# Designing a nanobody against a BON domain-containing protein

The target was a BON domain-containing protein from Planctomycetota, possibly a single domain of it: MNSDALTEPSVEQLEALVQRRLRGPVRNLRLLVGDQGLILQGQSSTYYAKQLAQHTAMEITGLAILANEIEVR

The starting nanobody, numbered sequentially along its chain, was: DVQLVESGGGLVQAGGSLGLSCAASGTVSKYNIPGWYRQAPGKQREMVATSLTSNITQYADSAKGRFTISRDNAKNTVYLQMNSLKPEDTAVYYCNYRAIDEDSPPVNYWGQGTQVTVSS

This is the structural model for those sequences.
């Protein structure tokens, strides 16, 4: 593979990109890939951070969010 | 700075098949999520298929079971195999590359579109 080849991200790389963009309001962010969309998991202190993570994941991946399972504590 | 070229569109009878391809050239981002979208007259552009990875794909309900997205990362090319075509599939089909960079918002690149017409 040379410099001109497409590189596909791993799910772990996508998780890192979403986490980096969020700058830390969600801990232990996981993206689970289902047949019809993404499932988000993790922990946050506010409902705002939970919704921001969802928006960020959709913005980065372009994929539908099937469920947002981030726990608000 | 990315150019996308779609090919493979045309006229086909209902029940038929077409294969679309989209080749990317220019400076390609480190991570790309390619996909296919379509727009029929008077309707909004809609997602048909997205390839997060070669093994992880998503399809619109209208495409499931009939369409298959695939990618050839070495050739910077994404494909859409369309089987069991229906007149409702008539639309301009656009390829999209969602370019992801750690330092900036994602950027969507679009092709000019290729017409698919399915006659009854």

All structures and outcomes here are computer predictions, not laboratory measurements.

1. The predicted verdict on T53M in CDR2 and S104W in CDR3 was essentially unchanged binding. T53 had only grazed the target's E8 and P9, whereas methionine rested against its S10 and V11. Tryptophan turned a faint contact with the target's R21 into packing against R21, T56, E59 and I60. The extra contact brought no clear benefit, and the starting design remained the parent, the design on which the next candidate was built.

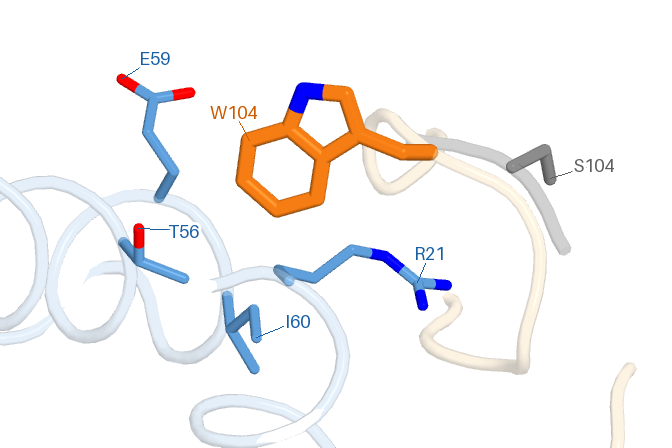
S104W beside target residues R21, T56, E59 and I60, with the old side chain in gray, the new one in orange and the target in blue. Only one of the repeated predictions is pictured each time, with dashes for its possible hydrogen bonds; only those that persist from model to model count as bonds in the text.

2. The modelled effect of L52I and I56L in CDR2, with S104D in CDR3, was about neutral. Branching closer to the backbone, I52 kept the target's L63 but lost its L14. L56 met the target's V33 as isoleucine had, and D104 gained a backbone hydrogen bond with the target's R21. Small gains and losses may have cancelled, and the parent was kept.

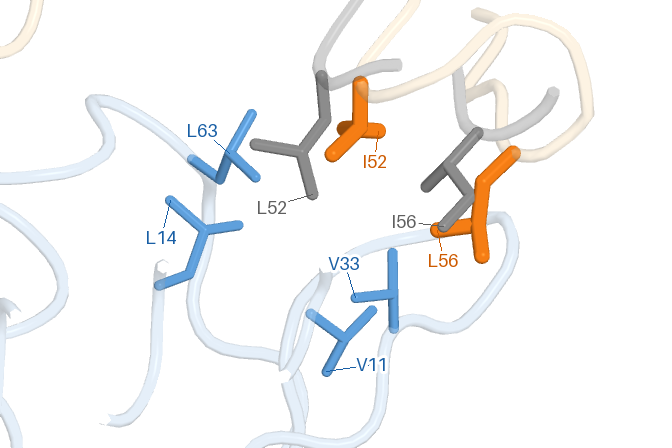
L52I and I56L with target residues V11, L14, V33 and L63.

3. With E102D in CDR3, the binder was predicted to hold the target about as tightly as before. Glutamate had leaned on the target's L17, while the shorter aspartate made a backbone hydrogen bond with its R21 instead. The charge was the same and side-chain length seemed to matter little, so the parent stayed.

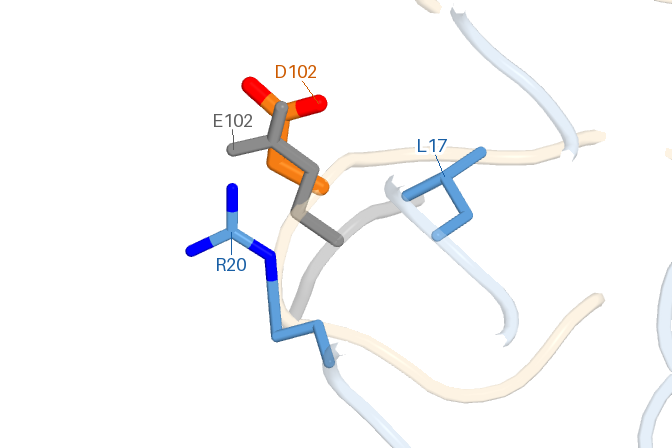
E102D near target residues L17 and R20.

4. Predicted binding with R98W in CDR3 went down. Arginine had donated a hydrogen bond to the backbone of the target's E59 and lain against its T61 and G62. The tryptophan candidate could not be placed reliably, so its contacts were unknown, but a rigid ring plausibly lacks arginine's reach toward backbone carbonyls. R98 was retained.

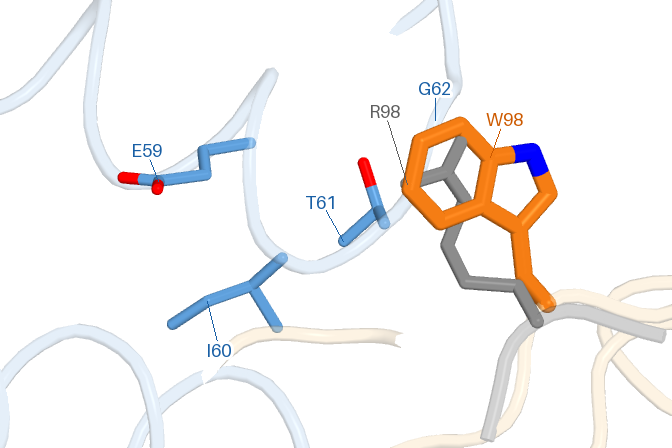
R98W with target residues E59, I60, T61 and G62.

5. With Y31W in CDR1 and I100L in CDR3, the parent was outperformed in predicted binding. Tryptophan kept tyrosine's contacts with the target's T7, E8 and P9 and its hydrogen bond to Q13, but gave up L17. Leucine at 100 took over that target residue while still touching the target's I60, and the binder's E102 left L17. The hydrophobic side chains may have fitted better this way, though neither substitution could be credited alone. Both were carried forward.

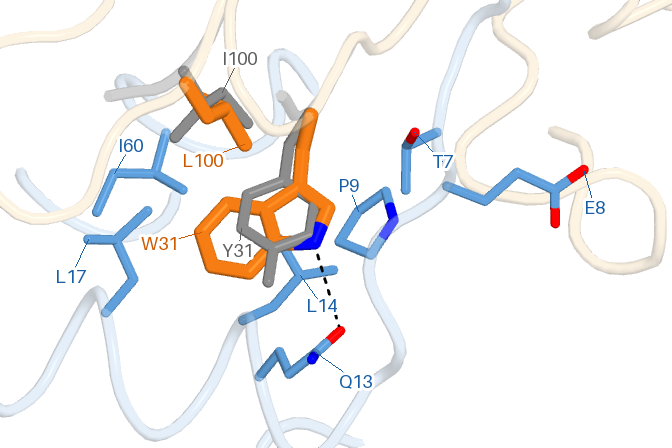
Y31W and I100L among target residues T7, E8, P9, Q13, L14, L17 and I60.

6. The computed verdict on L100R in CDR3 was reduced binding. Arginine still lay against the target's L17 and I60 and added hydrogen bonds to the backbone of its E59 and I60. However, the binder's W31 lost its hydrogen bond to the target's Q13, and R98 lost touch with the target's T61. A charged group probably suited this greasy spot poorly, despite the new bonds. Leucine stayed.

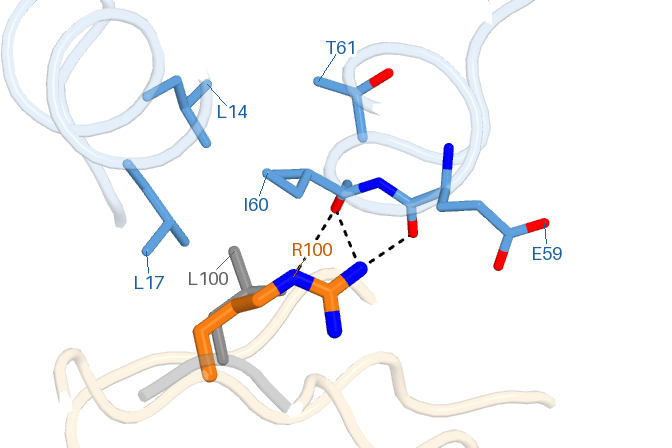
L100R with target residues L14, L17, E59, I60 and T61.

7. The effect of D101Y, E102I and P105E, all in CDR3, was a reduction in predicted binding. Y101 preserved a backbone hydrogen bond with the target's R21, and E105 only brushed that residue, as proline had. I102 rested on the target's R20, with its backbone hydrogen bond shifted from R20 to R21. The binder's W31 again lost its bond to the target's Q13. Removing acids near target arginines, or a loop-stiffening proline, could have been the cost. None was kept.

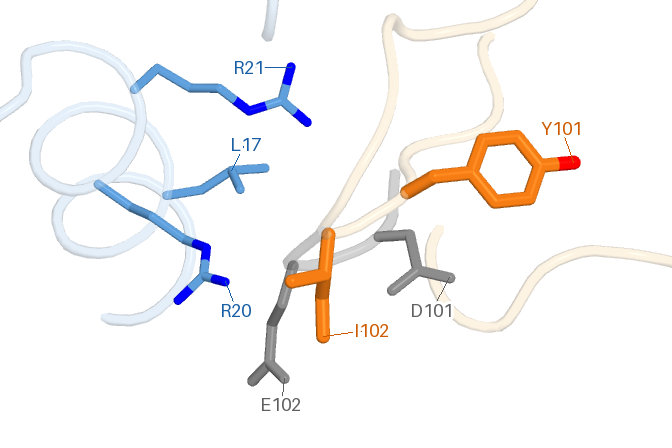
E102I and D101Y beside target residues L17, R20 and R21.

8. With Q58V in CDR2, the binder was predicted to grip the target more tightly. Glutamine had touched the target's L63, and valine met both L63 and Q36. Elsewhere, the binder's T53 settled against the target's P9 and S10 and the framework's D61 reached the target's Q36, although some contacts with the target's L6 and E8 were lost. A compact, nonpolar side chain seemed to suit the surface beside L63, and this candidate became the parent.

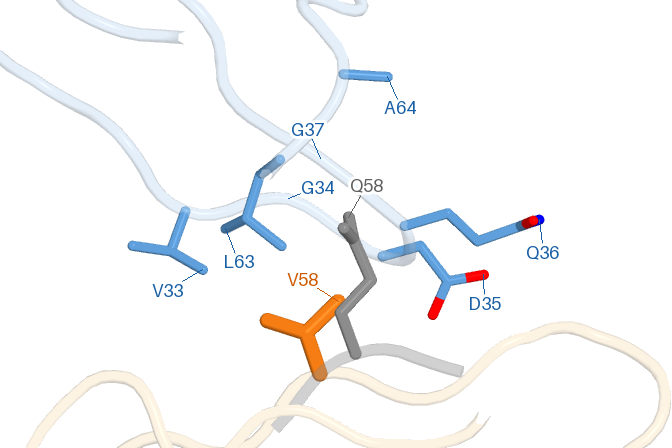
Q58V with target residues V33, G34, D35, Q36, G37, L63 and A64.

9. Modelled binding with T53W in CDR2 fell. Threonine had fitted against the target's P9, S10 and V11, and tryptophan kept only P9 and S10. The neighbouring binder residue L52 also came away from the target's L14 and T61. Flexible methionine had been tolerated here in candidate 1, so the broad, rigid ring may have wedged the loop outward. The parent was unchanged.

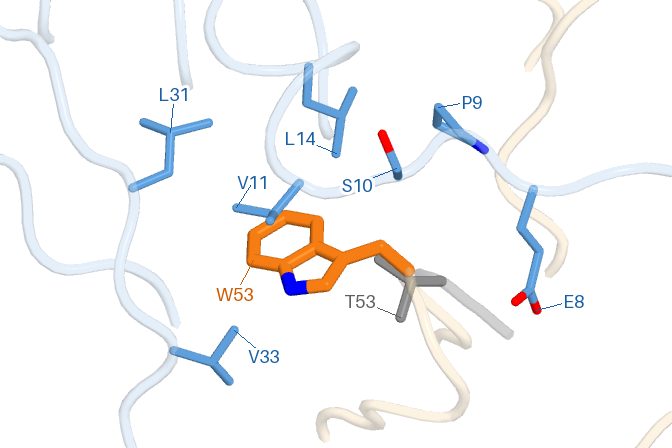
T53W with target residues E8, P9, S10, V11, L14, L31 and V33.

10. Against T50E in CDR2 and P105I in CDR3, the parent was predicted to be by far the better binder. T50 had sat against the target's L63, while P105 had hardly reached its R21. No dependable binding arrangement emerged for the candidate. Placing a charge against leucine is a plausible cause, but losing the proline may also have contributed. Both substitutions were dropped.

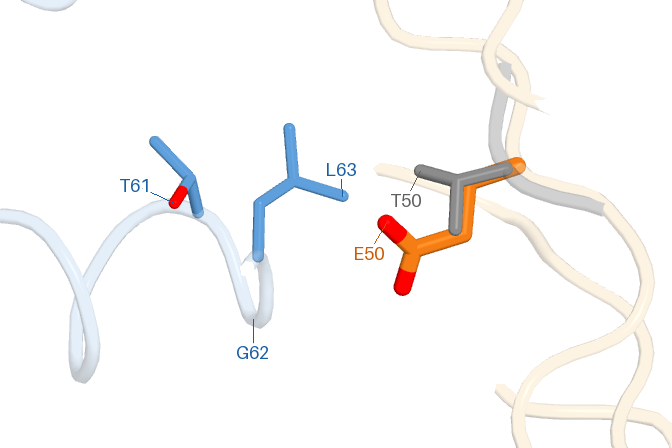
T50E overlaid on the parent's pose, with target residues T61, G62 and L63.

11. The verdict on I33V in CDR1 and R98F in CDR3 was sharply reduced predicted binding. I33 had bridged the target's P9 and T61, and R98 had hydrogen-bonded to the backbone of its E59 and T61. This candidate also lacked a trustworthy placement. Phenylalanine's side chain cannot donate such bonds, which echoes candidate 4, though the shorter valine may have shared the blame. The parent stood.

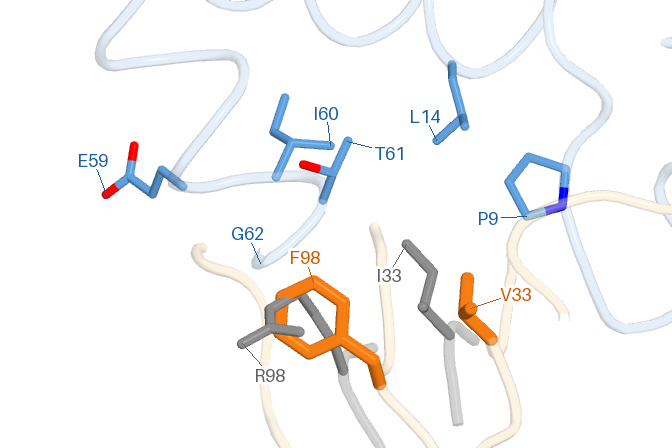
R98F and I33V with target residues P9, L14, E59, I60, T61 and G62.

12. The predicted effect of V28F in CDR1 was an improvement on the parent. Valine had made no consistent contact, whereas phenylalanine reached the target's D4 and L6. The binder's R98 also regained the target's G62. The larger ring probably helped cover the leucine in the target's N-terminal loop, and F28 was carried forward.

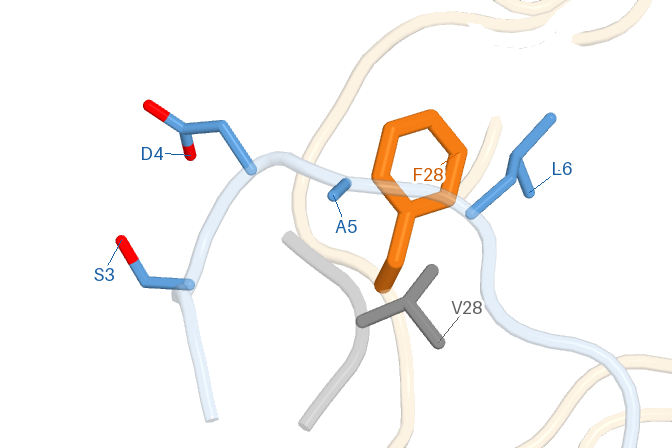
V28F beside target residues S3, D4, A5 and L6.

13. With N32V in CDR1 and L52Y in CDR2, the binder was expected to hold the target far less tightly. V32 kept asparagine's contact with the target's L6 and its backbone pairing with T7. L52 had nestled among the target's L14, V33, T61 and L63, but tyrosine lost L14 and V33 while hydrogen-bonding to the T61 backbone. The binder's F28 and T50 also lost the target's L6 and L63, respectively. Tyrosine may have been too large for this hydrophobic patch, although it was not tested alone. Neither substitution was kept.

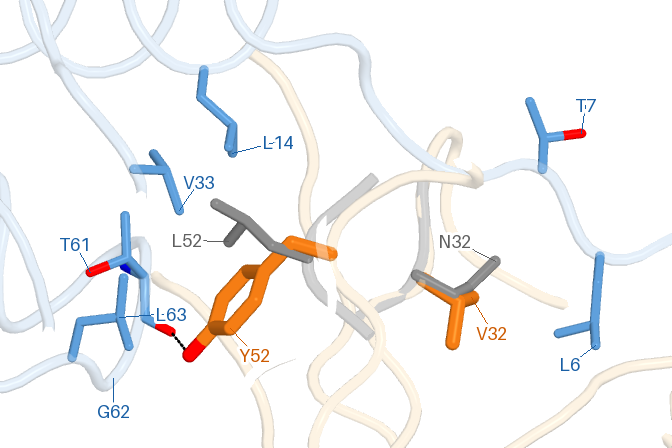
L52Y and N32V with target residues L6, T7, L14, V33, T61, G62 and L63.

14. When E102D in CDR3 was tried on the current parent, computed binding stayed about level. Aspartate preserved the backbone hydrogen bond with the target's R20 but no longer rested against it. As in candidate 3, either acid seemed to serve, and E102 remained.

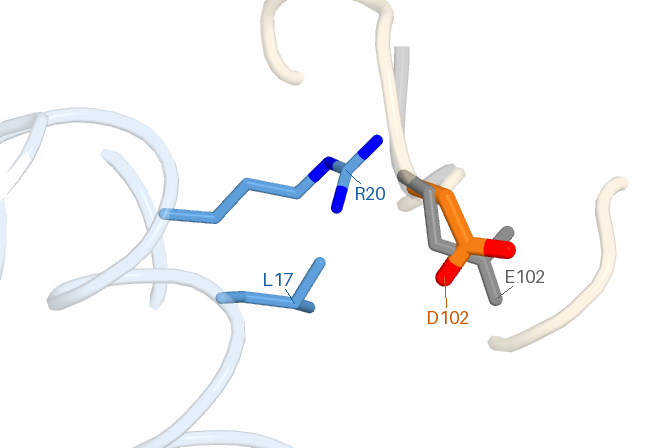
E102D alongside target residues L17 and R20.

15. Set against F28G and N32K in CDR1 plus Y97H in CDR3, the parent was the better predicted binder. Glycine gave up the ring's contacts with the target's D4 and L6 and merely skimmed S3. K32 kept asparagine's contacts and added a hydrogen bond to the target's D4 backbone, while H97 met its L6 as tyrosine had. Thinner cover over L6 would fit candidate 12, but the causes could not be separated. The parent was retained.

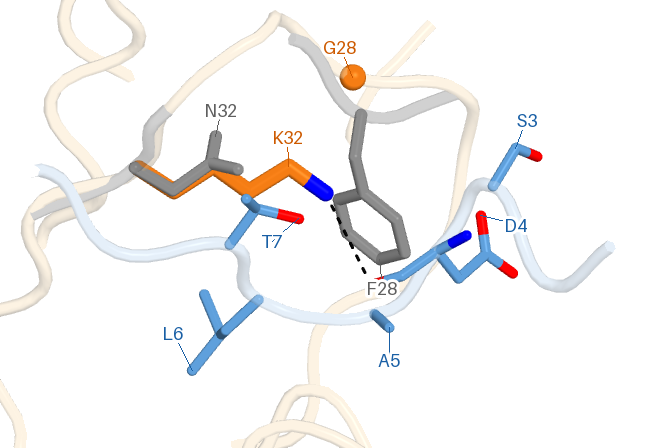
N32K and F28G with target residues S3, D4, A5, L6 and T7.

16. The modelled verdict on P34M in CDR1, with S54K and I56T in CDR2, was improved binding. Proline had touched the target's E8, and methionine joined the group around its L6 instead. The binder's N32 gained a further hydrogen bond to the target's T7 backbone. K54 lost serine's backbone hydrogen bond with the target's E8, and T56 had only slight contact with the target's V33, where isoleucine had packed. Better burial of L6 may have outweighed these losses, though the contacts did not settle it. All three were carried forward.

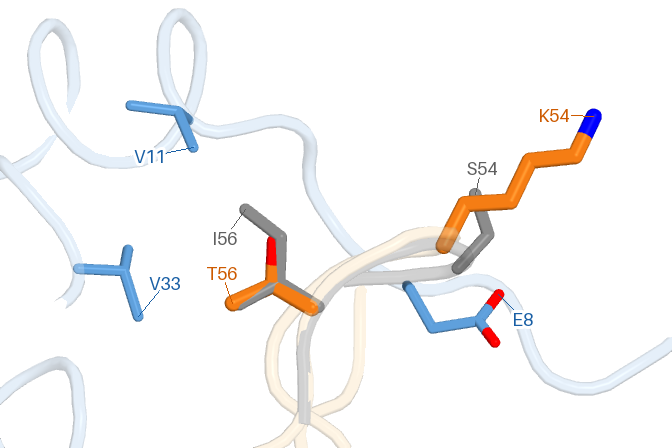
S54K and I56T near target residues E8, V11 and V33.

17. The effect of V58N in CDR2 was a drop in predicted binding. Asparagine kept the target's L63, lost its Q36 and hydrogen-bonded to the backbone of its G34 and D35. The framework's K64 traded a salt bridge with the target's D35 for a bond to its backbone. Valine had now beaten both amides, suggesting that nonpolar packing mattered more here than hydrogen bonds. V58 stayed.

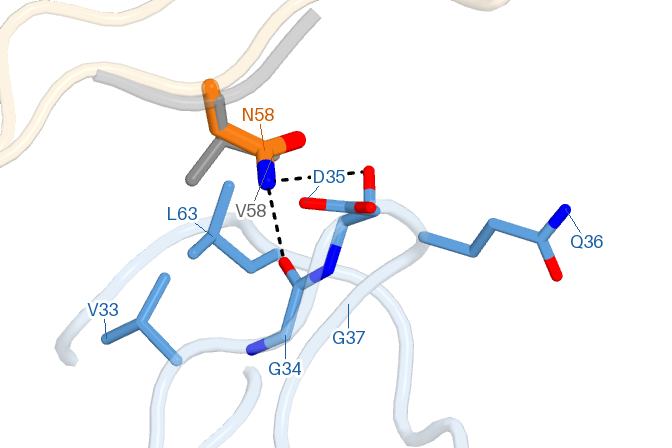
V58N with target residues V33, G34, D35, Q36, G37 and L63.

The best design overall was candidate 16, which carried V28F, Y31W, P34M, S54K, I56T, Q58V and I100L. It had a confidently modelled interface and was predicted to bind far better than the starting nanobody.

Its sequence was: DVQLVESGGGLVQAGGSLGLSCAASGTFSKWNIMGWYRQAPGKQREMVATSLTKNTTVYADSAKGRFTISRDNAKNTVYLQMNSLKPEDTAVYYCNYRALDEDSPPVNYWGQGTQVTVSS

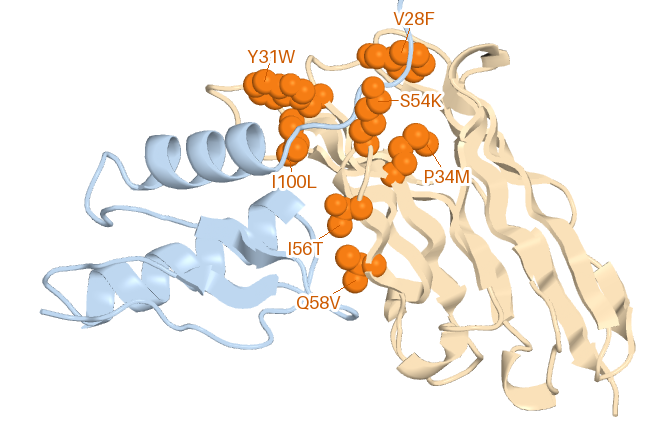
The whole final complex, with the target in pale blue, the binder in pale orange and the side chains that differ from the start as orange spheres.

For this target, the predictions favored close-fitting hydrophobic cover in three places. The target's L6 was enclosed by the binder's F28, M34 and Y97, with N32 pairing along the adjacent backbone. The patch around the target's L14, V33, T61 and L63 took leucine at binder position 52, flanked by compact, uncharged T50, T53 and V58. The target's L17 and I60 suited leucine at binder position 100, with W31 nearby bonding to the target's Q13.

Among polar contacts, the predictions favored keeping the binder's R98 directed at the target's E59 backbone. In the final model, the binder's K64, R71 and D103 also formed salt bridges with the target's D35, E8 and R20, although those positions were never varied. Either acid served at binder position 102.

The predictions argued against an aromatic at binder position 98, tryptophan at 53, arginine at 100 and amides at 58. Tyrosine at 52, glutamate at 50 and glycine at 28 also looked unfavorable, but were tested only alongside other substitutions. Extra hydrogen bonds alone did not make a better predicted binder when they came at the expense of hydrophobic fit.